Nanobody variants against Salmonella single-stranded DNA-binding protein

The target is a single-stranded DNA-binding protein from Salmonella enterica. The site is a stretch of beta strands and neighboring loops, with hydrophobic side chains bordered by polar and charged ones.

Target sequence: MKRMAAQITAYGLLVEEPQTKTARNGAKMAVSRLAVYLPCDSSRNGQTTLWLSLVAFGEQADTLTGHRKGDVIIVSGGMRSARRRGKNGKVIRGYQVSADIIEPYRATGTQEATAQA

Starting nanobody (VHH): QLQLQESGPGLVKPSETLSLTCTVSGGSVSDRDYLWGWIRQPPGKGLEWIGHISHRGFTIYNPSLENRVTISVDTSKNQFSLKLSSVTAADTAVYYCARAAVSDPSNLHRGQGTLVTVSS

Computed backbone of the complex, before any changes:
Amino acid sequence: MKRMAAQITAYGLLVEEPQTKTARNGAKMAVSRLAVYLPCDSSRNGQTTLWLSLVAFGEQADTLTGHRKGDVIIVSGGMRSARRRGKNGKVIRGYQVSADIIEPYRATGTQEATAQA
Amino acid sequence: QLQLQESGPGLVKPSETLSLTCTVSGGSVSDRDYLWGWIRQPPGKGLEWIGHISHRGFTIYNPSLENRVTISVDTSKNQFSLKLSSVTAADTAVYYCARAAVSDPSNLHRGQGTLVTVSS
């Protein structure tokens, strides 16, 4: 089994609606994006944001597409550097997580606010 | 013209619950593009992020506070609120309500802030 140089477990906010895609091998795939709020007392507003692109395959793709923009989830998986081309053709660098585990987030110690529209 | 107005008692006794409300005008607490939340600044210290709530009602809290904090939304009044239980003198701070963009949560619009003092 190949070791990954970086593994991450994080919880954060889905900032895009998950989109279903098909991988080159025909496997079910889904993508989205996660904002991880980090406390940071040296920042202007006491926090900073870690941006993660998410990819999920098979059963985890089904799990991810069961969520919506604005949901808070927990993800675990291997993390790697990733590049994509922006609207103006500019290369944008970031991080991508292959989500092996996706779970709904539940706050400890208080009653979690129920998802209500 | 988004406006955020904090309201609530300026003095809270130790062990009681601090309760603040933010009234939103020029925008909607149901807007799917925004989060609604709270930050505070204790005297002589830096800013401390408390938490945010999404348009779907999911919360994300600063782990140091999560067992004492509840953020909620009242869509009928276009308001959101903070409850912080079991307060001590360490919870004395200026409290700000804020709107954060979902696409860029570091981009905040803050209210003017309200001082809450925890004292006997």
């Amino acid at each position: 089994m190949k070791r990954m140089a970086a593994q991450i477990t994080a919880y954060g906010l889905l900032v895009e609606e998950p989109q279903t895609k098909t991988a080159r091998n025909g496997a079910k795939m889904a993508v989205s994006r996660l904002a991880v709020y980090l406390p940071c007392d040296s920042s202007r507003n006491g926090q900073t944001t870690l941006w993660l692109s998410l990819v999920a395959f098979g059963e985890q793709a089904d799990t991810l597409t069961g969520h919506r923009k604005g949901d808070v989830i927990i993800v675990s998986g291997g993390m790697r550097s990733a590049r994509r081309r922006g609207k103006n053709g500019k290369v944008i660098r970031g991080y991508q997580v292959s989500a092996d585990i996706i779970e709904p987030y539940r706050a400890t110690g208080t009653q979690e606010a129920t998802a209500q529209a | 013209q988004l406006q955020l107005q904090e309201s609530g008692p300026g003095l809270v006794k130790p062990s009681e619950t601090l309760s603040l409300t933010c009234t939103v005008s020029g925008g909607s607490v149901s807007d799917r593009d925004y989060l609604w939340g709270w930050i505070r600044q204790p005297p002589g210290k830096g800013l401390e992020w408390i938490g945010h709530i999404s348009h779907r009602g999911f919360t994300i809290y600063n782990p140091s506070l999560e067992n004492r904090v509840t953020i909620s939304v009242d869509t009928s009044k276009n308001q959101f609120s903070l409850k912080l239980s079991s307060v001590t003198a360490a919870d004395t701070a200026v409290y700000y309500c804020a709107r954060a963009a979902v696409s860029d949560p570091s981009n905040l619009h803050r209210g003017q802030g309200t001082l809450v003092t925890v004292s006997s």

None of these binders has been made or assayed, so all structures and effects on binding are predictions. Residues are numbered sequentially along each chain, not by an antibody scheme.

In the starting design, all three CDR loops and part of the framework meet the target, covering its Leu13, Tyr37, Pro39 and Val72 and reaching its Lys69 and Asp71. Each candidate is built on and compared with the current lead, initially this design.

The first candidate puts tyrosine in place of His52 in CDR2 and is predicted to leave binding about the same. The histidine rests against target Tyr37, whereas the tyrosine only grazes target Gln47, so the larger ring brings no evident advantage here. The mutation is not kept.

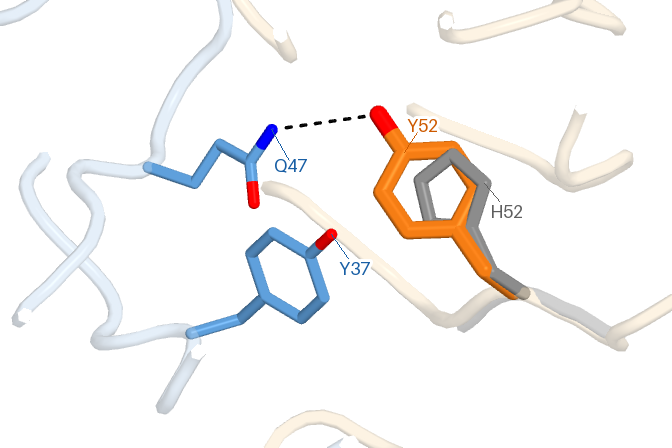
Tyrosine (orange) in place of binder His52 (gray), with target Tyr37 and Gln47 in blue. Here and below, any dashes link polar atoms that lie close in one sampled model; the text goes by what most predictions agree on, which may be fewer bonds.

Asparagine in place of Leu108 in CDR3 is predicted to be harmless. Leucine lies against target Asn45, while the asparagine has no well-defined position, which suggests that this contact contributes little. The current lead keeps leucine.

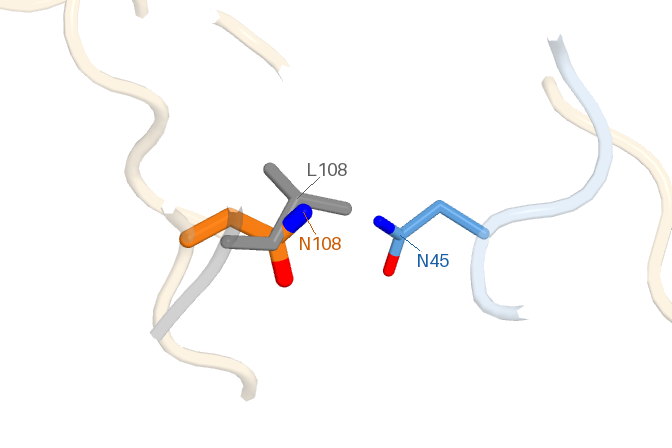
Asparagine in place of binder Leu108, with target Asn45.

Serine in place of Ile60 in CDR2 is expected to hurt binding. Isoleucine fits among target Tyr11, Tyr37 and Val72, and the serine cannot be placed reliably. A small polar side chain probably leaves this hydrophobic patch poorly covered. Ile60 stays.

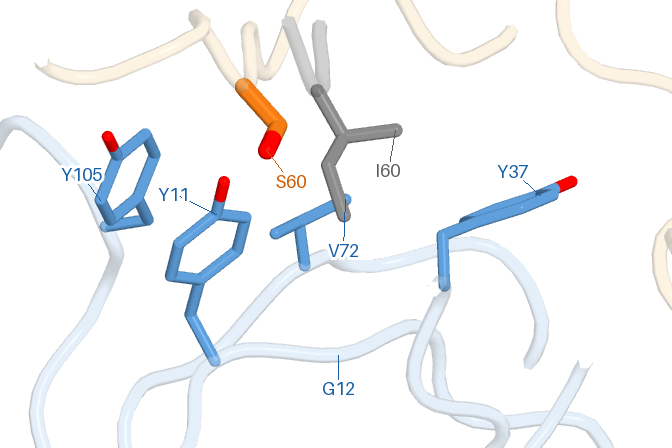
Serine in place of binder Ile60, with target Tyr11, Tyr37 and Val72.

Aspartate in place of Ser106 in CDR3 is predicted to improve binding. Serine only brushes target Asn45 and Gln47, but aspartate forms a hydrogen bond with Gln47, plausibly because its carboxylate reaches farther toward the amide. Binder Arg56 also gains contact with target Gly70. This candidate becomes the current lead.

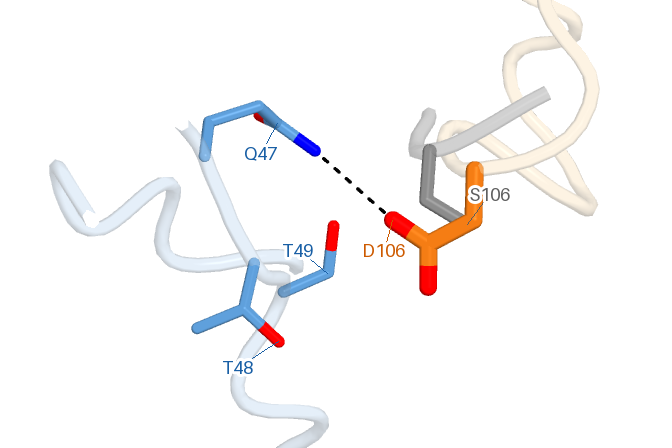
Aspartate in place of binder Ser106, with target Gln47, Thr48 and Thr49.

Methionine in place of Val102 in CDR3 is computed to be favorable. In the current lead, valine touches target Leu13 and Val15; the longer, flexible methionine keeps both and extends to Lys69. Elsewhere, binder His55 gains a hydrogen bond to the backbone of target Lys69, and binder Arg56 no longer holds its charge close to that of target Arg68. Fuller packing and these shifts may all contribute. The mutation is carried forward.

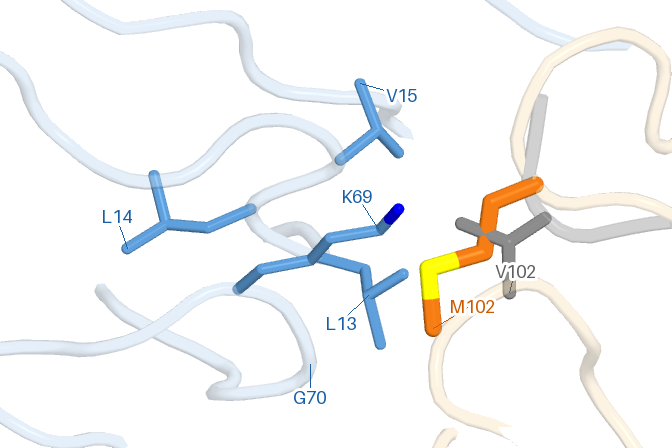
Methionine in place of binder Val102, with target Leu13, Val15 and Lys69.

Threonine in place of Arg56 in CDR2, together with proline in place of Asp106 in CDR3, is predicted to impair binding severely. Arginine forms a salt bridge with target Asp71 and lies along Arg68 and Gly70. Aspartate hydrogen-bonds to target Gln47 and has a backbone hydrogen bond with Asn45. Neither replacement takes a clear position, and the pair alone cannot show which costs more. Both are dropped.

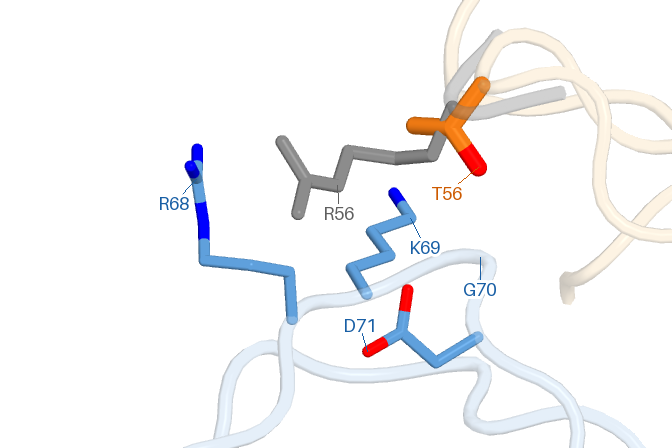
Threonine in place of binder Arg56, with target Arg68, Gly70 and Asp71.

Methionine in place of Arg56 is predicted to be very harmful. Its position is uncertain, with no dependable substitute for arginine's contacts. Methionine is long but uncharged, so length alone seems insufficient beside target Asp71. Arg56 remains.

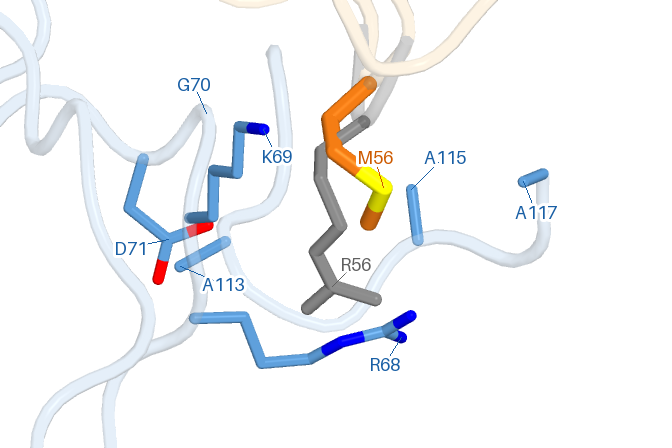
Methionine in place of binder Arg56, with target Arg68, Lys69, Gly70 and Asp71.

Threonine in place of Arg56, now alone, is computed to be strongly unfavorable. It touches target Gly70 and hydrogen-bonds to its backbone, but the salt bridge is gone. Binder His52 also loses target Tyr37, and binder His55 its bond to target Lys69. This mutation thus suffices for a large loss without the proline, and it is set aside.

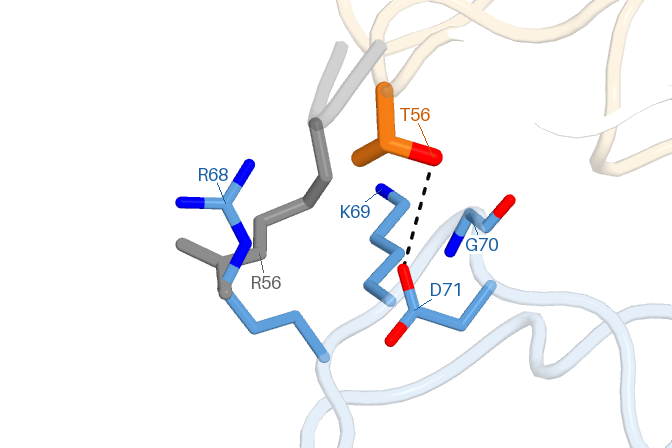
Threonine in place of binder Arg56, with target Arg68 through Asp71.

The next candidate has tyrosine in place of both Asp33 in CDR1 and Asn107 in CDR3, and is expected to hurt binding. The aspartate's salt bridge with target Lys69 gives way to a glancing contact, while position 107 hardly meets target Arg44 before or after. The lost charge pair is the likelier cause, though neither mutation is isolated, and the like charges of binder Arg56 and target Arg68 also draw close again. The current lead stands.

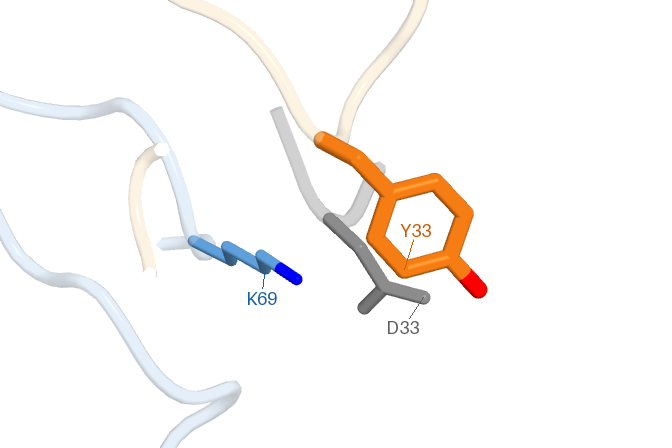
Tyrosine in place of binder Asp33, with target Lys69.

Combining tyrosine in place of His52 with threonine in place of Asp106 is predicted to be helpful. Tyrosine keeps the contact with target Tyr37 and adds a hydrogen bond to Gln47, while threonine gives up aspartate's hydrogen bonds and makes no lasting target contact. The bond to Gln47 thus passes from CDR3 to CDR2. Tyrosine alone is neutral in the starting design and threonine is not tried alone, so the gain belongs to the pair in this setting. Both enter the current lead.

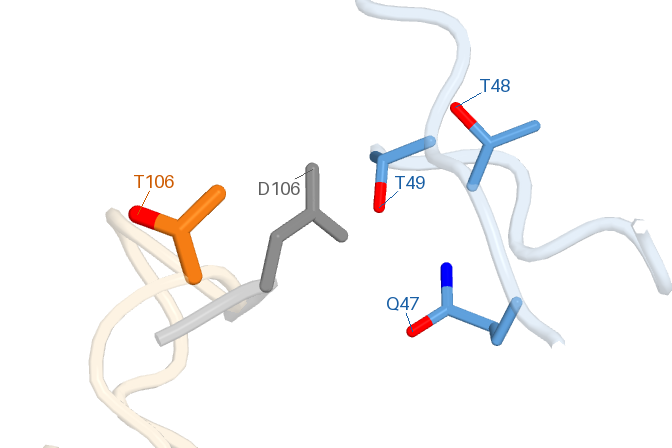
Threonine in place of binder Asp106, with target Gln47, Thr48 and Thr49.

Tryptophan in place of Pro105 in CDR3 is expected to hurt binding badly. Proline sits against target Tyr37 and Trp51. Tryptophan hydrogen-bonds to Tyr37 and contacts it and Gln47, but leaves Trp51. Meanwhile binder Tyr52 loses both its partners, and binder His55 its hydrogen bond. The bulky ring probably crowds out Tyr52, and the loop may miss proline's rigidity. Pro105 is retained.

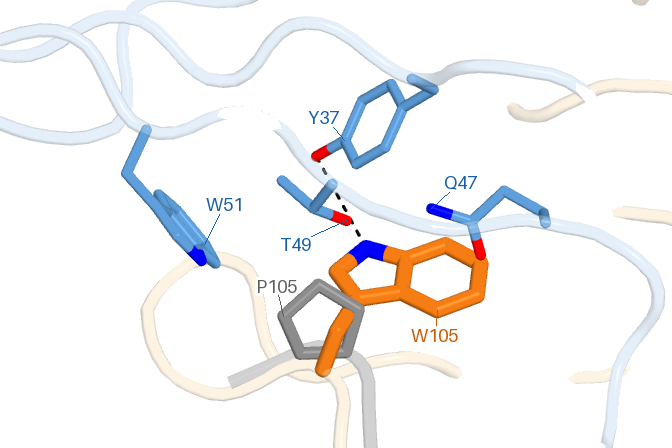
Tryptophan in place of binder Pro105, with target Tyr37, Gln47, Thr49 and Trp51.

Glutamine in place of Asp33, paired with tyrosine in place of Arg56, is computed to be highly unfavorable. The original residues form salt bridges with target Lys69 and Asp71, respectively, and neither neutral replacement settles into a definite position. The result fits a need for complementary charge, without apportioning the loss. Neither mutation is kept.

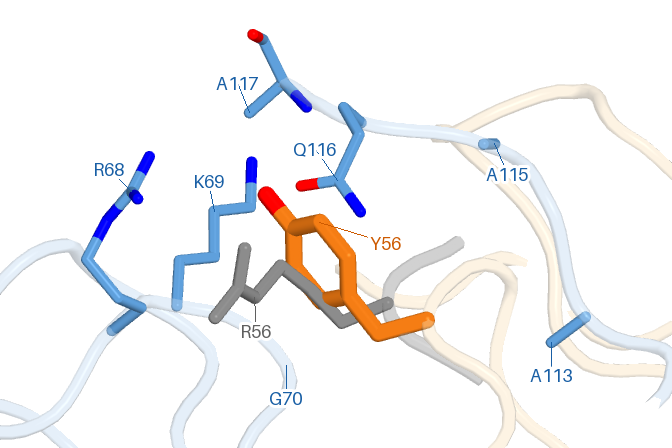
Tyrosine in place of binder Arg56, with target Arg68, Lys69 and Gly70.

With serine in place of Phe58 in CDR2, predicted binding is essentially unchanged. Both residues lie against target Asp71 and Val72, so the aromatic ring appears dispensable. The current lead keeps phenylalanine.

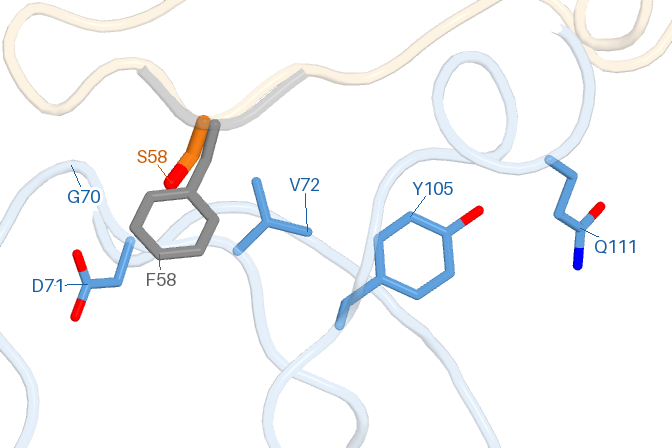
Serine in place of binder Phe58, with target Gly70, Asp71 and Val72.

Glutamine in place of Met102 is predicted to impair binding greatly. Of methionine's target partners, Leu13, Val15 and Lys69, only Leu13 remains. Binder Trp49 loses target Leu38 and binder His55 its hydrogen bond, although binder Tyr61 gains a backbone hydrogen bond with target Tyr11. Glutamine is about as long as methionine, so its polar amide is the probable mismatch with this hydrophobic patch. Met102 stays.

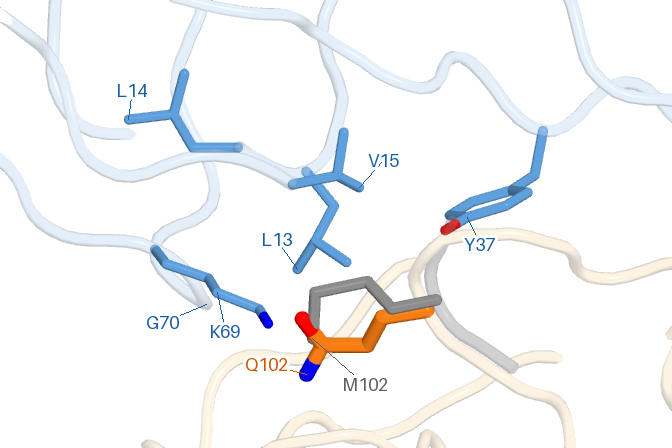
Glutamine in place of binder Met102, with target Leu13, Val15 and Lys69.

Threonine in place of Asp104 in CDR3 is computed to be neutral. Aspartate only skims target Trp51 and threonine has no consistent contact, so little seems at stake. The mutation is not adopted.

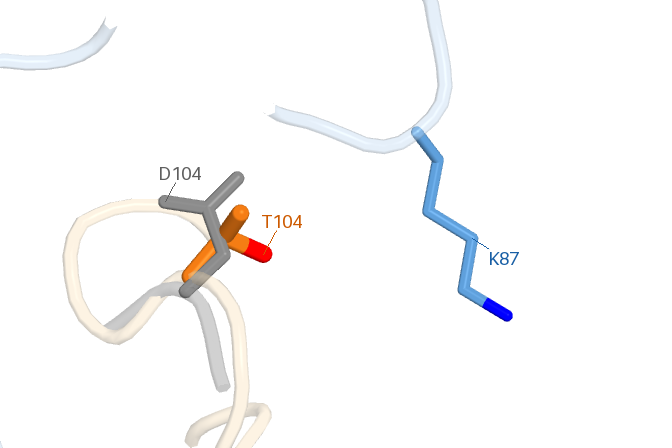
Threonine in place of binder Asp104, with target Lys87.

Tyrosine in place of His55 in CDR2, with asparagine in place of Asp104 in CDR3, is predicted to be harmful. Tyrosine preserves the hydrogen bond to the backbone of target Lys69, and asparagine the faint contact with target Trp51. The contacts do not explain the loss, and both mutations are left out.

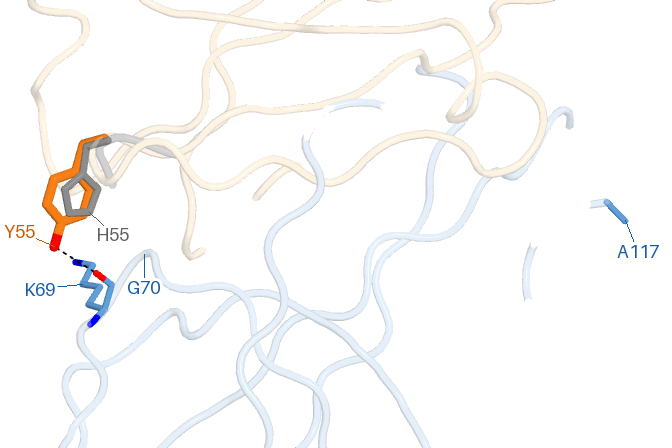
Tyrosine in place of binder His55, with target Lys69, Gly70 and Ala117.

The best design overall has tyrosine in place of His52, methionine in place of Val102 and threonine in place of Ser106. It is predicted to bind far better than the start, and its interface is modelled with confidence.

Final sequence: QLQLQESGPGLVKPSETLSLTCTVSGGSVSDRDYLWGWIRQPPGKGLEWIGYISHRGFTIYNPSLENRVTISVDTSKNQFSLKLSSVTAADTAVYYCARAAMSDPTNLHRGQGTLVTVSS

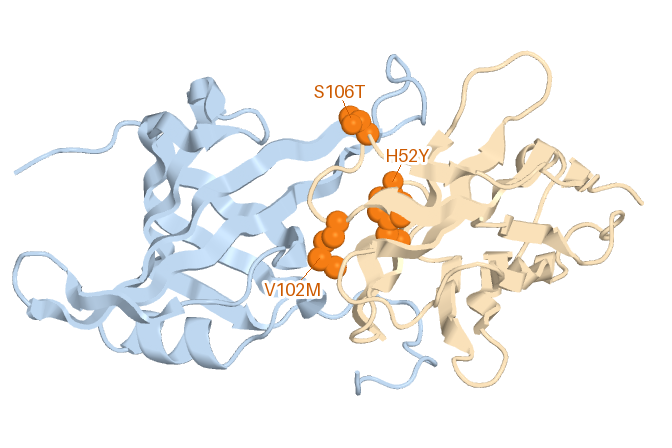
The whole final complex, with the target pale blue, the binder pale orange and the side chains that differ from the start as orange spheres.

Against this target, the predictions favor hydrophobic cover over the strands and matching charges at their edge. On the binder, that means methionine at 102 for target Leu13 and Val15, isoleucine at 60 for Tyr11, Tyr37 and Val72, and a compact proline at 105 for Tyr37 and Trp51. Arginine at 56 is strongly preferred opposite target Asp71, and paired mutations suggest keeping aspartate at 33 opposite Lys69. A hydrogen bond to target Gln47 also appears useful, supplied by binder Asp106 or, in the better combination, by Tyr52 alongside Thr106.

Binder positions 58, 104 and 108 each tolerate the single mutation tried. The predictions argue against neutral residues at 56, polar ones at 60 or 102, and bulk at 105, even when the change offers a new hydrogen bond.